# Fitting a nanobody to a helical surface of GlnQ

A glutamate at the end of a helix offers a binder a negative charge, hydrogen-bond acceptors and a short nonpolar stem. One such residue marks this site on GlnQ, the ATP-binding protein of a bacterial glutamine transporter.

Target sequence: MSMIEVKNVTKSFGDLTVLKDFSVDFNQEGVTVLLGPSGTGKSTLLRCINALETIDSGDIIVNGLSVKEKKNLRQIRLDCGMVFQKTVLFPHLNVMQNLTMSPVKLLKMNKKEAEEKANFYLKMVGLESKAQAMHNELSGGEQQRIAIARALMMNPKALLLDEVTSALDPEMTSEVLKILETLAGEGVCMLCVTHEMQFARHVASRIIFMDKGIAAADETAENFFSVVRKENERIAKFLQFIGE

Starting nanobody: EVQLVESGGGLVQPGGSLTLSCAASGFTFSQRAMAWYRQAPGKKRELVAGINIRGRTGYMDSVKGRFTISRDNAKNSVYLQMNSLRAEDTAVYYCATGNSYIVILLRDEDFITLWGQGTLVTVSS

Folding the sequences together gives this model.
């Protein structure tokens, strides 16, 4: 049974069609990496799945819930933990408050339980000492690690990761990727838009190469890196461009 | 009251079987990964098995194929079925959990936030 079903989805912004009758299913577990040139619909697909963008036609089913039914959208957003390239922490709240606000308000978790869970995830991301910090006291890498912890506070069924390391230096990138590798080992459904090829090679079970609003390849990671890249000039050229 | 209570320990002969149970109360059991640890006399406590909220399991190498962890969310319980028991399986067995649905974190005792009292398993002729 699929966690996410994308059924003949078309999405346009004015005259630009970004997803073209796009269909794909994502399993309950496993890491799928979305590759391809900029502007080919990767981030738009994630936002449509998380119901942050509307679709023009087709349907998306998340854990049995259609995005076309407005009553489902709150639960779909709770089931999908989305982490953006540029993380926005609430600037008037410290780290603990950023982590606990949504569980308390949306899941009705008692405040003590939420704080204990937040401390647990802060330990996971190596930021126990930062619980009382404000956003301006945190590096970009620390903010991204906190954003991951914040997503986990909601017990998501899927993680949607949109270039979460692209604005970070190599040391900060390594720290974030180690956390993501731990989560991949758990078998959580993960959809990643990333250029981190060593991460993709290490943890991905599936690669989808998106080009011009379609899935130009959809393969196991093993087959993609061994066979498909050698037989597809467009993919080979793309990989050479990003240093693969 | 927030607690984990183990039962089912006892004396069993080599090659025998035993089922351990752990009843949880005072927290949302269905939202937490669960683990079994054991501690033999004079040894460090070690992870035996873990299970996440979706039923994915993990085992230490020495018990793979012999032990099975399972959970029943309706009964707030986790179980350890132990088959083909050996003398080296003699230990106090502990039910354990952390504050997350993620089971891989329970491999590190520093992420365990709640322990049961333990139940003794003795494998002897």
């Amino acid at each position: 049974m699929s966690m996410i079903e994308v059924k003949n989805v078309t999405k346009s912004f004015g005259d630009l069609t970004v997803l073209k009758d796009f269909s794909v299913d994502f399993n309950q577990e496993g890491v799928t990496v979305l590759l391809g040139p900029s502007g080919t619909g990767k981030s738009t697909l994630l936002r449509c799945i998380n119901a942050l963008e509307t679709i023009d036609s087709g349907d998306i089913i998340v854990n049995g819930l259609s995005v076309k039914e407005k009553k489902n959208l709150r639960q779909i957003r709770l089931d999908c933990g989305m982490v953006f390239q540029k993380t926005v922490l609430f600037p008037h709240l410290n780290v603990m408050q950023n982590l606990t606000m949504s569980p308390v308000k949306l899941l009705k978790m008692n405040k003590k339980e939420a704080e204990e869970k937040a401390n647990f995830y802060l330990k996971m991301v190596g930021l126990e000492s930062k619980a009382q910090a404000m956003h301006n006291e945190l590096s970009g890498g620390e903010q991204q690690r906190i954003a991951i912890a914040r997503a986990l506070m909601m017990n998501p069924k899927a993680l949607l990761l949109d270039e979460v390391t692209s604005a970070l230096d190599p040391e900060m990138t390594s720290e974030v990727l180690k956390i993501l590798e731990t989560l991949a080992g758990e078998g959580v459904c993960m959809l990643c838009v990333t250029h981190e090829m060593q991460f993709a090679r290490h943890v991905a079970s599936r690669i989808i190469f998106m080009d011009k609003g379609i899935a130009a390849a959809d393969e196991t990671a093993e087959n993609f890196f061994s066979v498909v890249r050698k037989e597809n000039e467009r993919i080979a050229k793309f990989l050479q461009f990003i240093g693969e | 009251e927030v607690q984990l209570v183990e039962s089912g320990g006892g004396l069993v002969q080599p090659g025998g079987s035993l089922t351990l149970s752990c009843a949880a109360s005072g927290f949302t059991f269905s939202q937490r990964a669960m683990a079994w640890y054991r501690q033999a006399p004079g040894k460090k406590r070690e992870l035996v098995a873990g299970i996440n909220i979706r039923g994915r399991t993990g085992y230490m190498d020495s018990v793979k194929g012999r032990f099975t962890i399972s959970r029943d969310n309706a009964k707030n319980s986790v179980y350890l079925q132990m088959n083909s028991l050996r003398a080296e399986d003699t230990a106090v067995y502990y039910c354990a959990t952390g504050n997350s649905y993620i089971v891989i974190l329970l491999r590190d005792e520093d992420f365990i936030t709640l322990w049961g009292q333990g139940t003794l398993v003795t494998v002897s002729s």

Numbering is sequential along each chain and follows no antibody scheme. The glutamate is target Glu186, which the nanobody's CDR2 and CDR3 loops both reach, while CDR3 also covers target Phe120 and Met124 on a neighbouring helix. All structures and mutation effects here come from computational prediction rather than measurement.

## 1. Y101N

Y101N ranks worse than the start. In CDR3, Tyr101 rests against target Leu152, Asn155 and Pro156, whereas the asparagine variant cannot be placed reliably. A small polar side chain may suit this partly nonpolar spot poorly.

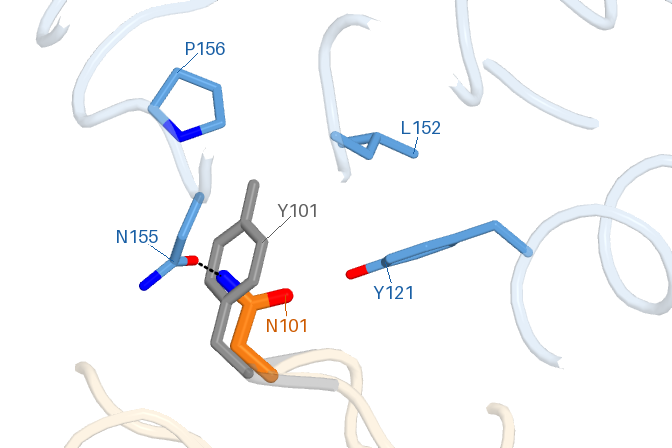
Y101N beside target Tyr121, Leu152, Asn155 and Pro156, with the old side chain gray, the new one orange and target residues blue. The close-ups each come from a single predicted structure, whose polar contacts are dashed; the discussion ignores those that don't recur across predictions.

## 2. R54Y

The predicted effect of R54Y is positive. Arg54 in CDR2 only grazes target Pro156, Lys157 and Val188, while tyrosine hydrogen-bonds to the Pro156 backbone. Binder Ile102 also gains contact with target Tyr121. The new bond may help, as may removing a positive charge near a lysine. R54Y is carried forward.

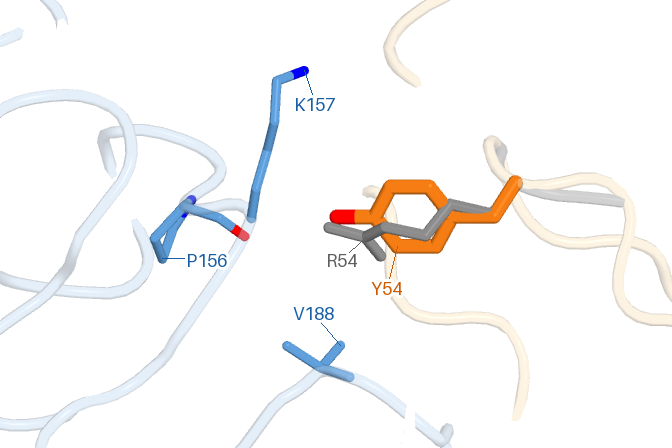
R54Y with target Pro156, Lys157 and Val188.

## 3. N52K + I102K

N52K + I102K ranks far worse than the best design so far. Binder Asn52 hydrogen-bonds to target Glu186, and binder Ile102 lies against target Tyr121, Leu152 and Glu186. The variant has no dependable structure. Burying a charge at position 102 is plausibly costly, but either lysine could be responsible.

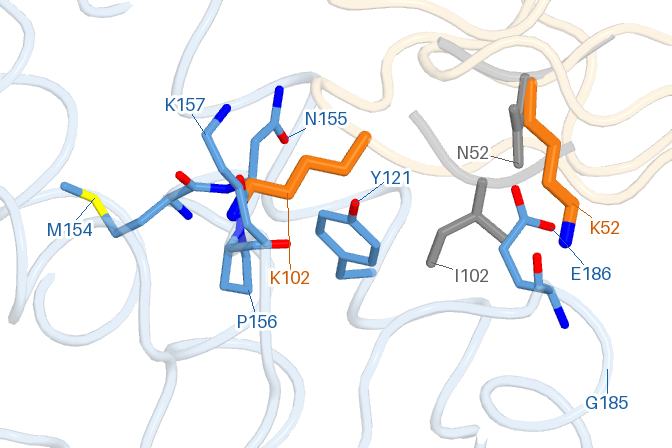
N52K + I102K laid onto the earlier design's pose, near target Tyr121, Asn155 and Glu186.

## 4. R32F + V103P

Predicted binding is much weaker with R32F + V103P. Arg32 in CDR1 hardly reaches target Glu113, but the backbone of Val103 in CDR3 hydrogen-bonds to target Glu186. Proline lacks an amide hydrogen and restricts loop shape, so it may disrupt that bond. The variant's placement is uncertain, and the two mutations cannot be separated.

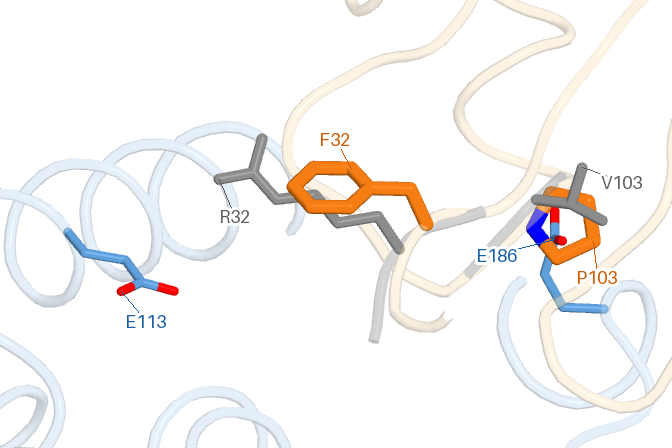
R32F + V103P with target Glu113 and Glu186.

## 5. L105N

L105N is predicted to impair binding. Leu105 in CDR3 sits on target Phe120 and Met124, and with asparagine no convincing complex emerges. The side chains are similar in size, which suggests that polarity is the difficulty on this hydrophobic patch.

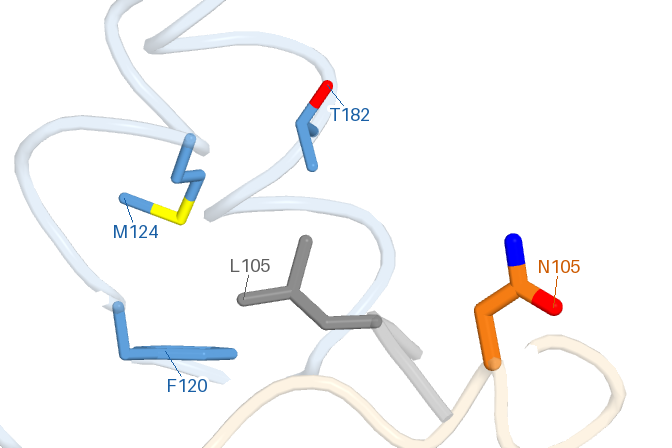
L105N with target Phe120, Met124 and Thr182.

## 6. G98A + I104S

G98A + I104S ranks far better. In CDR3, alanine's methyl group settles against target Phe120, which Gly98 scarcely reaches. Binder Ser104 gives up isoleucine's contact with target Gly185, keeps the backbone hydrogen bond to Glu186 and adds a side-chain bond to it.

Among other shifts, binder Asn52 replaces Arg56 in bonding to the Glu186 backbone, and binder Ile102 and Thr113 reach target Met124 and Glu116, respectively. Closer packing and the new hydroxyl may both contribute. Both mutations are kept.

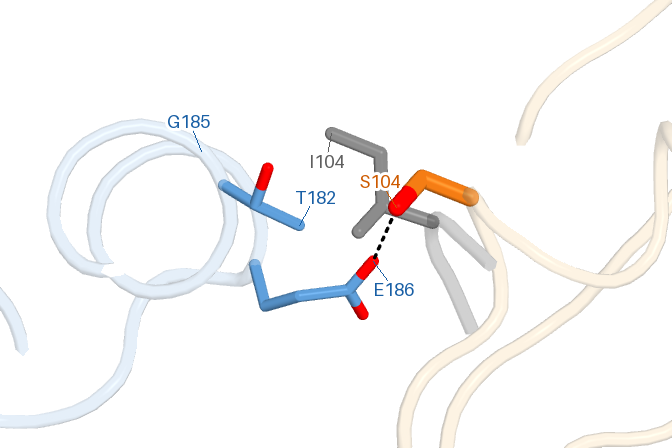
I104S with target Thr182, Gly185 and Glu186.

## 7. S100M + T113Y

The predicted effect of S100M + T113Y is strongly negative. In CDR3, Ser100 touches target Phe120 and hydrogen-bonds to Tyr121, while binder Thr113 meets target Glu116. Both replacements are bulkier, and methionine lacks the hydroxyl. Crowding or a lost bond is plausible, though there is no trustworthy structure to check.

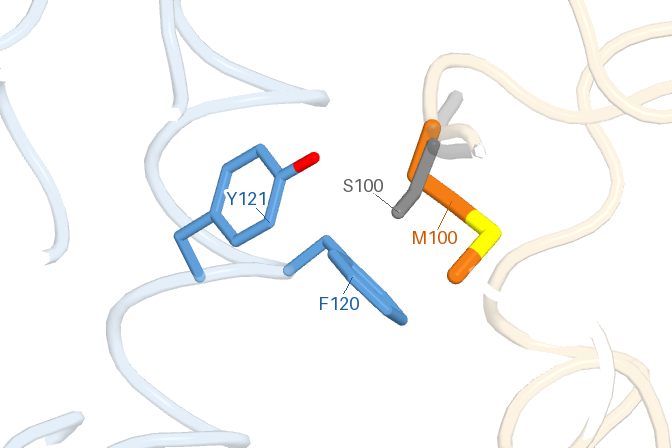
S100M with target Phe120 and Tyr121.

## 8. R56K + N99F

R56K + N99F ranks much worse. In CDR2, lysine preserves Arg56's salt bridge to target Glu29, but loses its bond to the Gly185 backbone and its packing against Glu186 and Gly187. In CDR3, Phe99 spreads over target Glu116, Lys117 and Phe120, where Asn99 meets only Lys117. Binder Asn52 also loses its bonds to Glu186. The added packing apparently cannot repay the damage to this polar network.

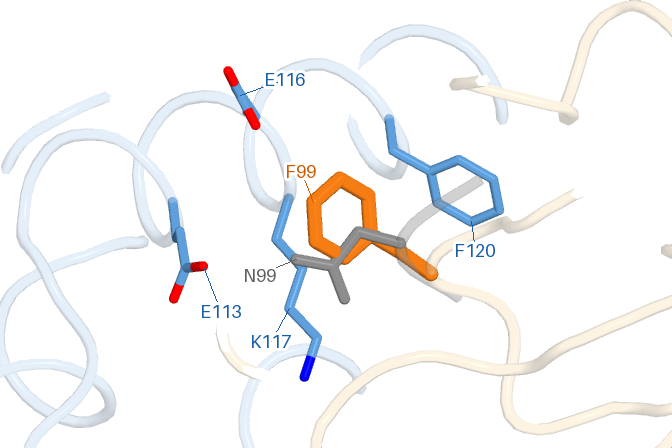
N99F with target Glu113, Glu116, Lys117 and Phe120.

## 9. Y101H + S104K

With Y101H + S104K, predicted binding is far weaker. Binder His101 trades tyrosine's packing and its bond to the target Pro156 backbone for bonds to target Tyr121 and Asn155. Binder Lys104 reaches target Glu181 and Thr182 but lacks serine's side-chain bond to Glu186, and binder Asn52 releases that carboxylate too. No salt bridge forms in exchange, so nearby opposite charges do not necessarily pair.

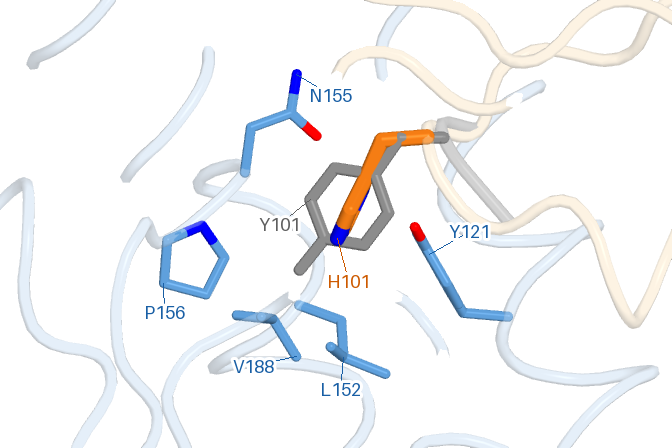
Y101H with target Tyr121, Leu152, Asn155 and Pro156.

## 10. L105W

L105W is predicted to impair binding greatly. Tryptophan retains leucine's contacts with target Phe120 and Met124 and adds Thr182. However, binder Asn52 and Arg56 lose their hydrogen bonds to target Glu186 and Gly185, respectively. The large ring probably shifts the nanobody enough to unseat CDR2.

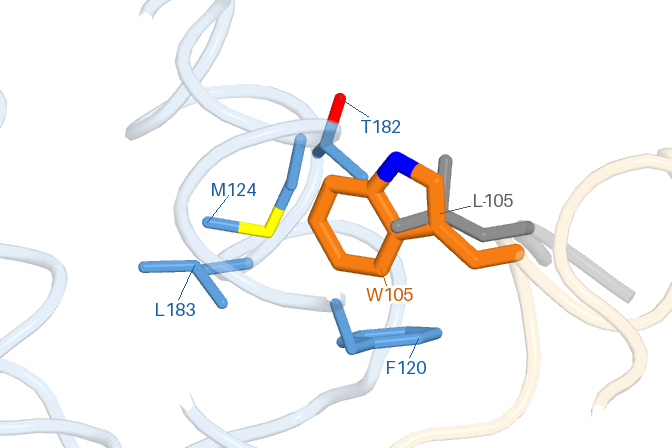
L105W with target Phe120, Met124, Thr182 and Leu183.

## 11. Y101I + I102D

Y101I + I102D ranks far worse. Binder Ile101 finds nonpolar contacts with target Tyr121, Met124 and Leu152. Binder Asp102, however, abandons isoleucine's contacts with target Tyr121, Met124 and Leu183 and brings a negative charge close to Glu186. Binder Gln31 and Ser100 lose hydrogen bonds as well. Repulsion is a likely contributor, although this pair does not isolate it.

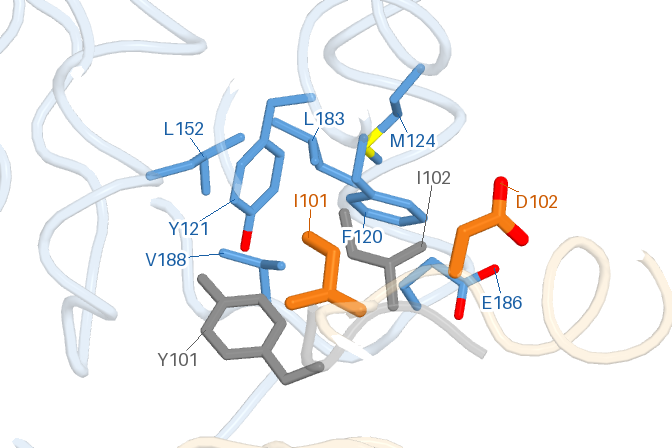
Y101I + I102D with target Tyr121, Met124, Leu152, Leu183 and Glu186.

## 12. R32K + F111M

R32K + F111M has a large negative predicted effect. Binder Lys32 turns a glancing contact with target Glu113 into a salt bridge. In CDR3, Met111 still meets target Phe120 and Lys123, but loses Phe111's contact with Met124. Binder Ile102 also leaves Met124, and binder Arg56 withdraws from target Gly185 and Glu186. These losses seem to outweigh the new ion pair.

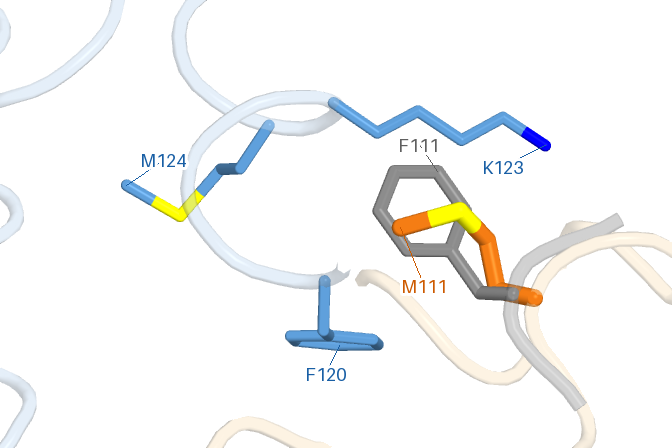
F111M with target Phe120, Lys123 and Met124.

## 13. Y101I + F111Y

Predicted binding is stronger with Y101I + F111Y. Binder Tyr111 keeps the ring's contacts with target Phe120, Lys123 and Met124, and its hydroxyl bonds to the backbone of Lys123 and Met124. Binder Ile101 only brushes the target, giving up tyrosine's packing and hydrogen bond. The contacts point toward position 111, but neither mutation is tested alone. Both are carried forward.

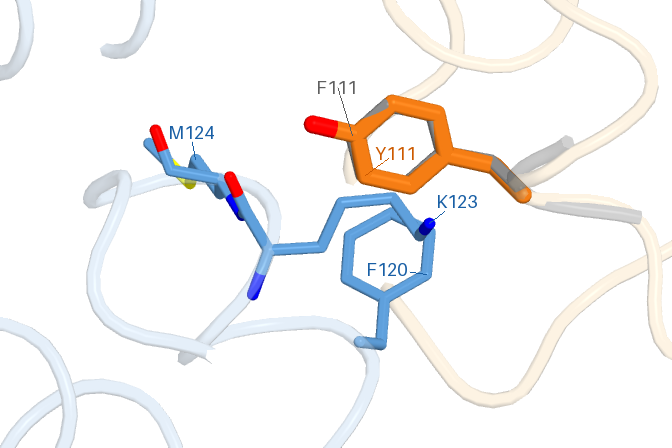
F111Y with target Phe120, Lys123 and Met124.

## 14. Y54T

Y54T ranks much worse. In the best design so far, binder Tyr54 lies across target Glu29, Glu186, Gly187 and Val188. Threonine hydrogen-bonds to Glu29 but appears too short to cover that surface, and binder Asn52 loses its bond to the Glu186 side chain.

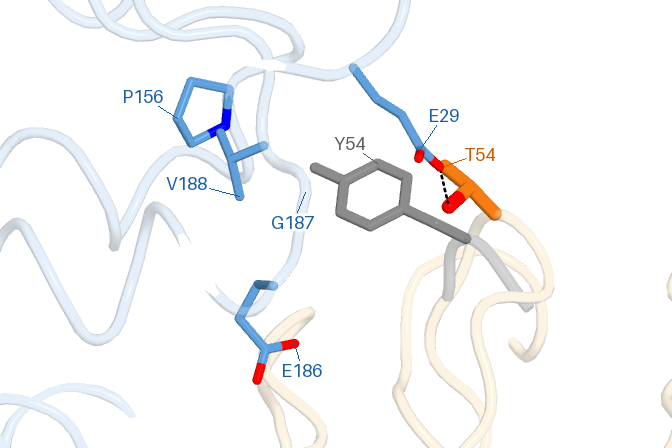
Y54T with target Glu29, Glu186, Gly187 and Val188.

## 15. G58L

G58L is predicted to improve binding. Neither glycine nor leucine at this CDR2 position touches the target consistently. Elsewhere, binder Asn99 gains a hydrogen bond to the backbone of target Glu113, and binder Thr113 gains one to target Glu116. The contacts do not explain how leucine brings this about. The mutation is kept.

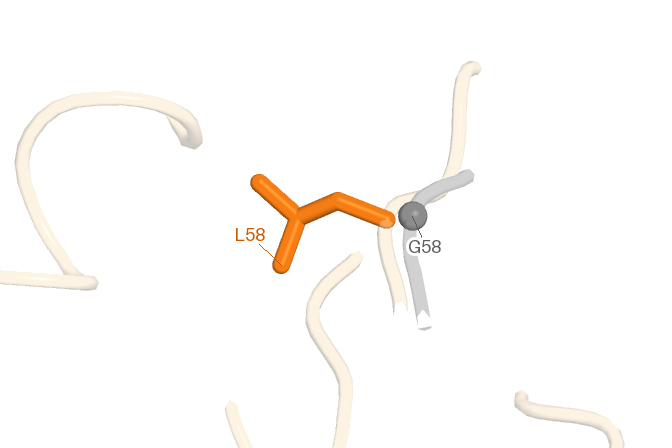
G58L, with no target residue close enough to be drawn.

## 16. R56K + N99F

On the updated background, R56K + N99F ranks far worse. This time binder Lys56 keeps the bond to target Gly185 but loses the Glu29 salt bridge. Binder Phe99 broadens its packing at the expense of asparagine's bond to target Glu113. Binder Gln31 releases target Asn155, and binder Tyr54 slips off Glu29 and Glu186. Again, extra aromatic surface seems a poor exchange for specific polar contacts.

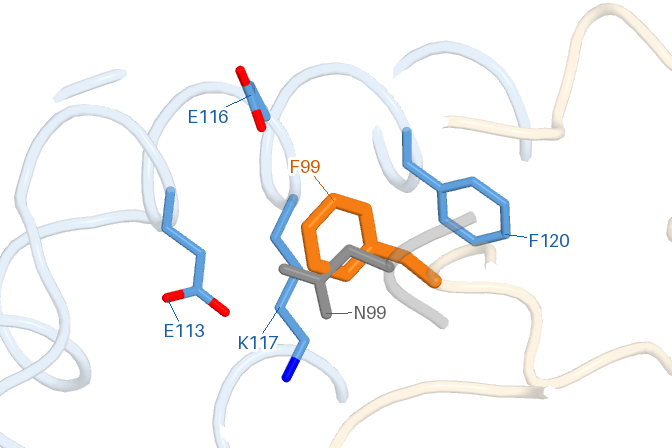
N99F among target Glu113, Glu116, Lys117 and Phe120.

## 17. I102L

Predicted binding is much weaker with I102L. Leucine keeps contact with target Met124, Leu183 and Glu186 but exchanges Phe120 for Tyr121. Meanwhile, binder Tyr54 leaves target Glu29, Glu186 and Gly187 and bonds to the Pro156 backbone. Because leucine and isoleucine are isomers, the position of the branch probably matters here.

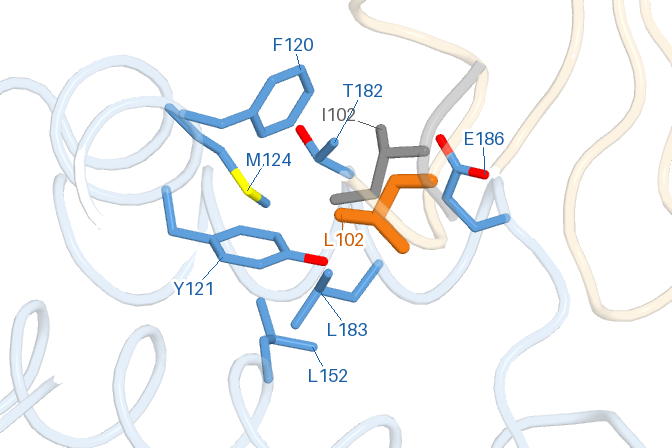
I102L with target Phe120, Tyr121, Met124, Leu183 and Glu186.

## What this target wants from a binder

The best design overall is variant 15, which carries R54Y + G58L + G98A + Y101I + I104S + F111Y. It ranks far better than the start, and its interface is predicted with confidence.

Final sequence: EVQLVESGGGLVQPGGSLTLSCAASGFTFSQRAMAWYRQAPGKKRELVAGINIYGRTLYMDSVKGRFTISRDNAKNSVYLQMNSLRAEDTAVYYCATANSIIVSLLRDEDYITLWGQGTLVTVSS

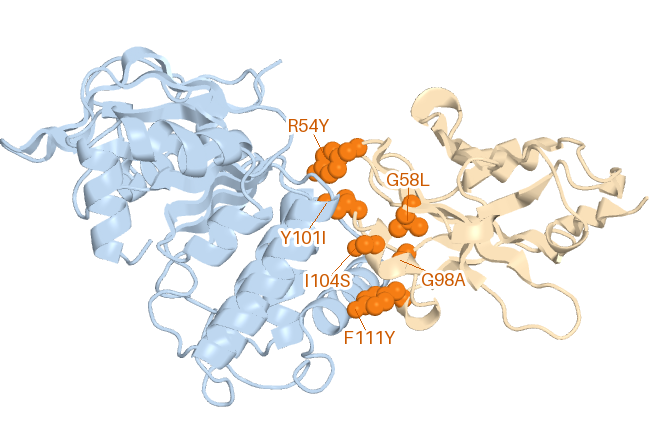
The whole final complex, with the target pale blue, the binder pale orange and side chains that differ from the start as orange spheres.

Around target Glu186, the predictions favor neutral hydrogen-bond donors: binder Asn52, Ser104 and the backbone of positions 103 and 104. Beside them, they favor a broad tyrosine ring at binder position 54 and an arginine at 56 that spans target Glu29 and Gly185.

Over target Phe120 and Met124, they favor closely fitted side chains: binder Ala98, Ile102, Leu105 and Tyr111, whose hydroxyl also reaches the target backbone. Polar binder residues Gln31, Asn99, Ser100 and Thr113 supply the surrounding hydrogen bonds. Isoleucine is acceptable at 101 alongside Tyr111, and leucine is favored at 58 for unclear reasons.

The predictions disfavor variants with a charge or altered branching at binder position 102, proline at 103, a polar or oversized residue at 105, or a short one at 54. New contacts alone are a poor guide, since several variants gain them and still rank far worse when the hold around target Glu186 loosens.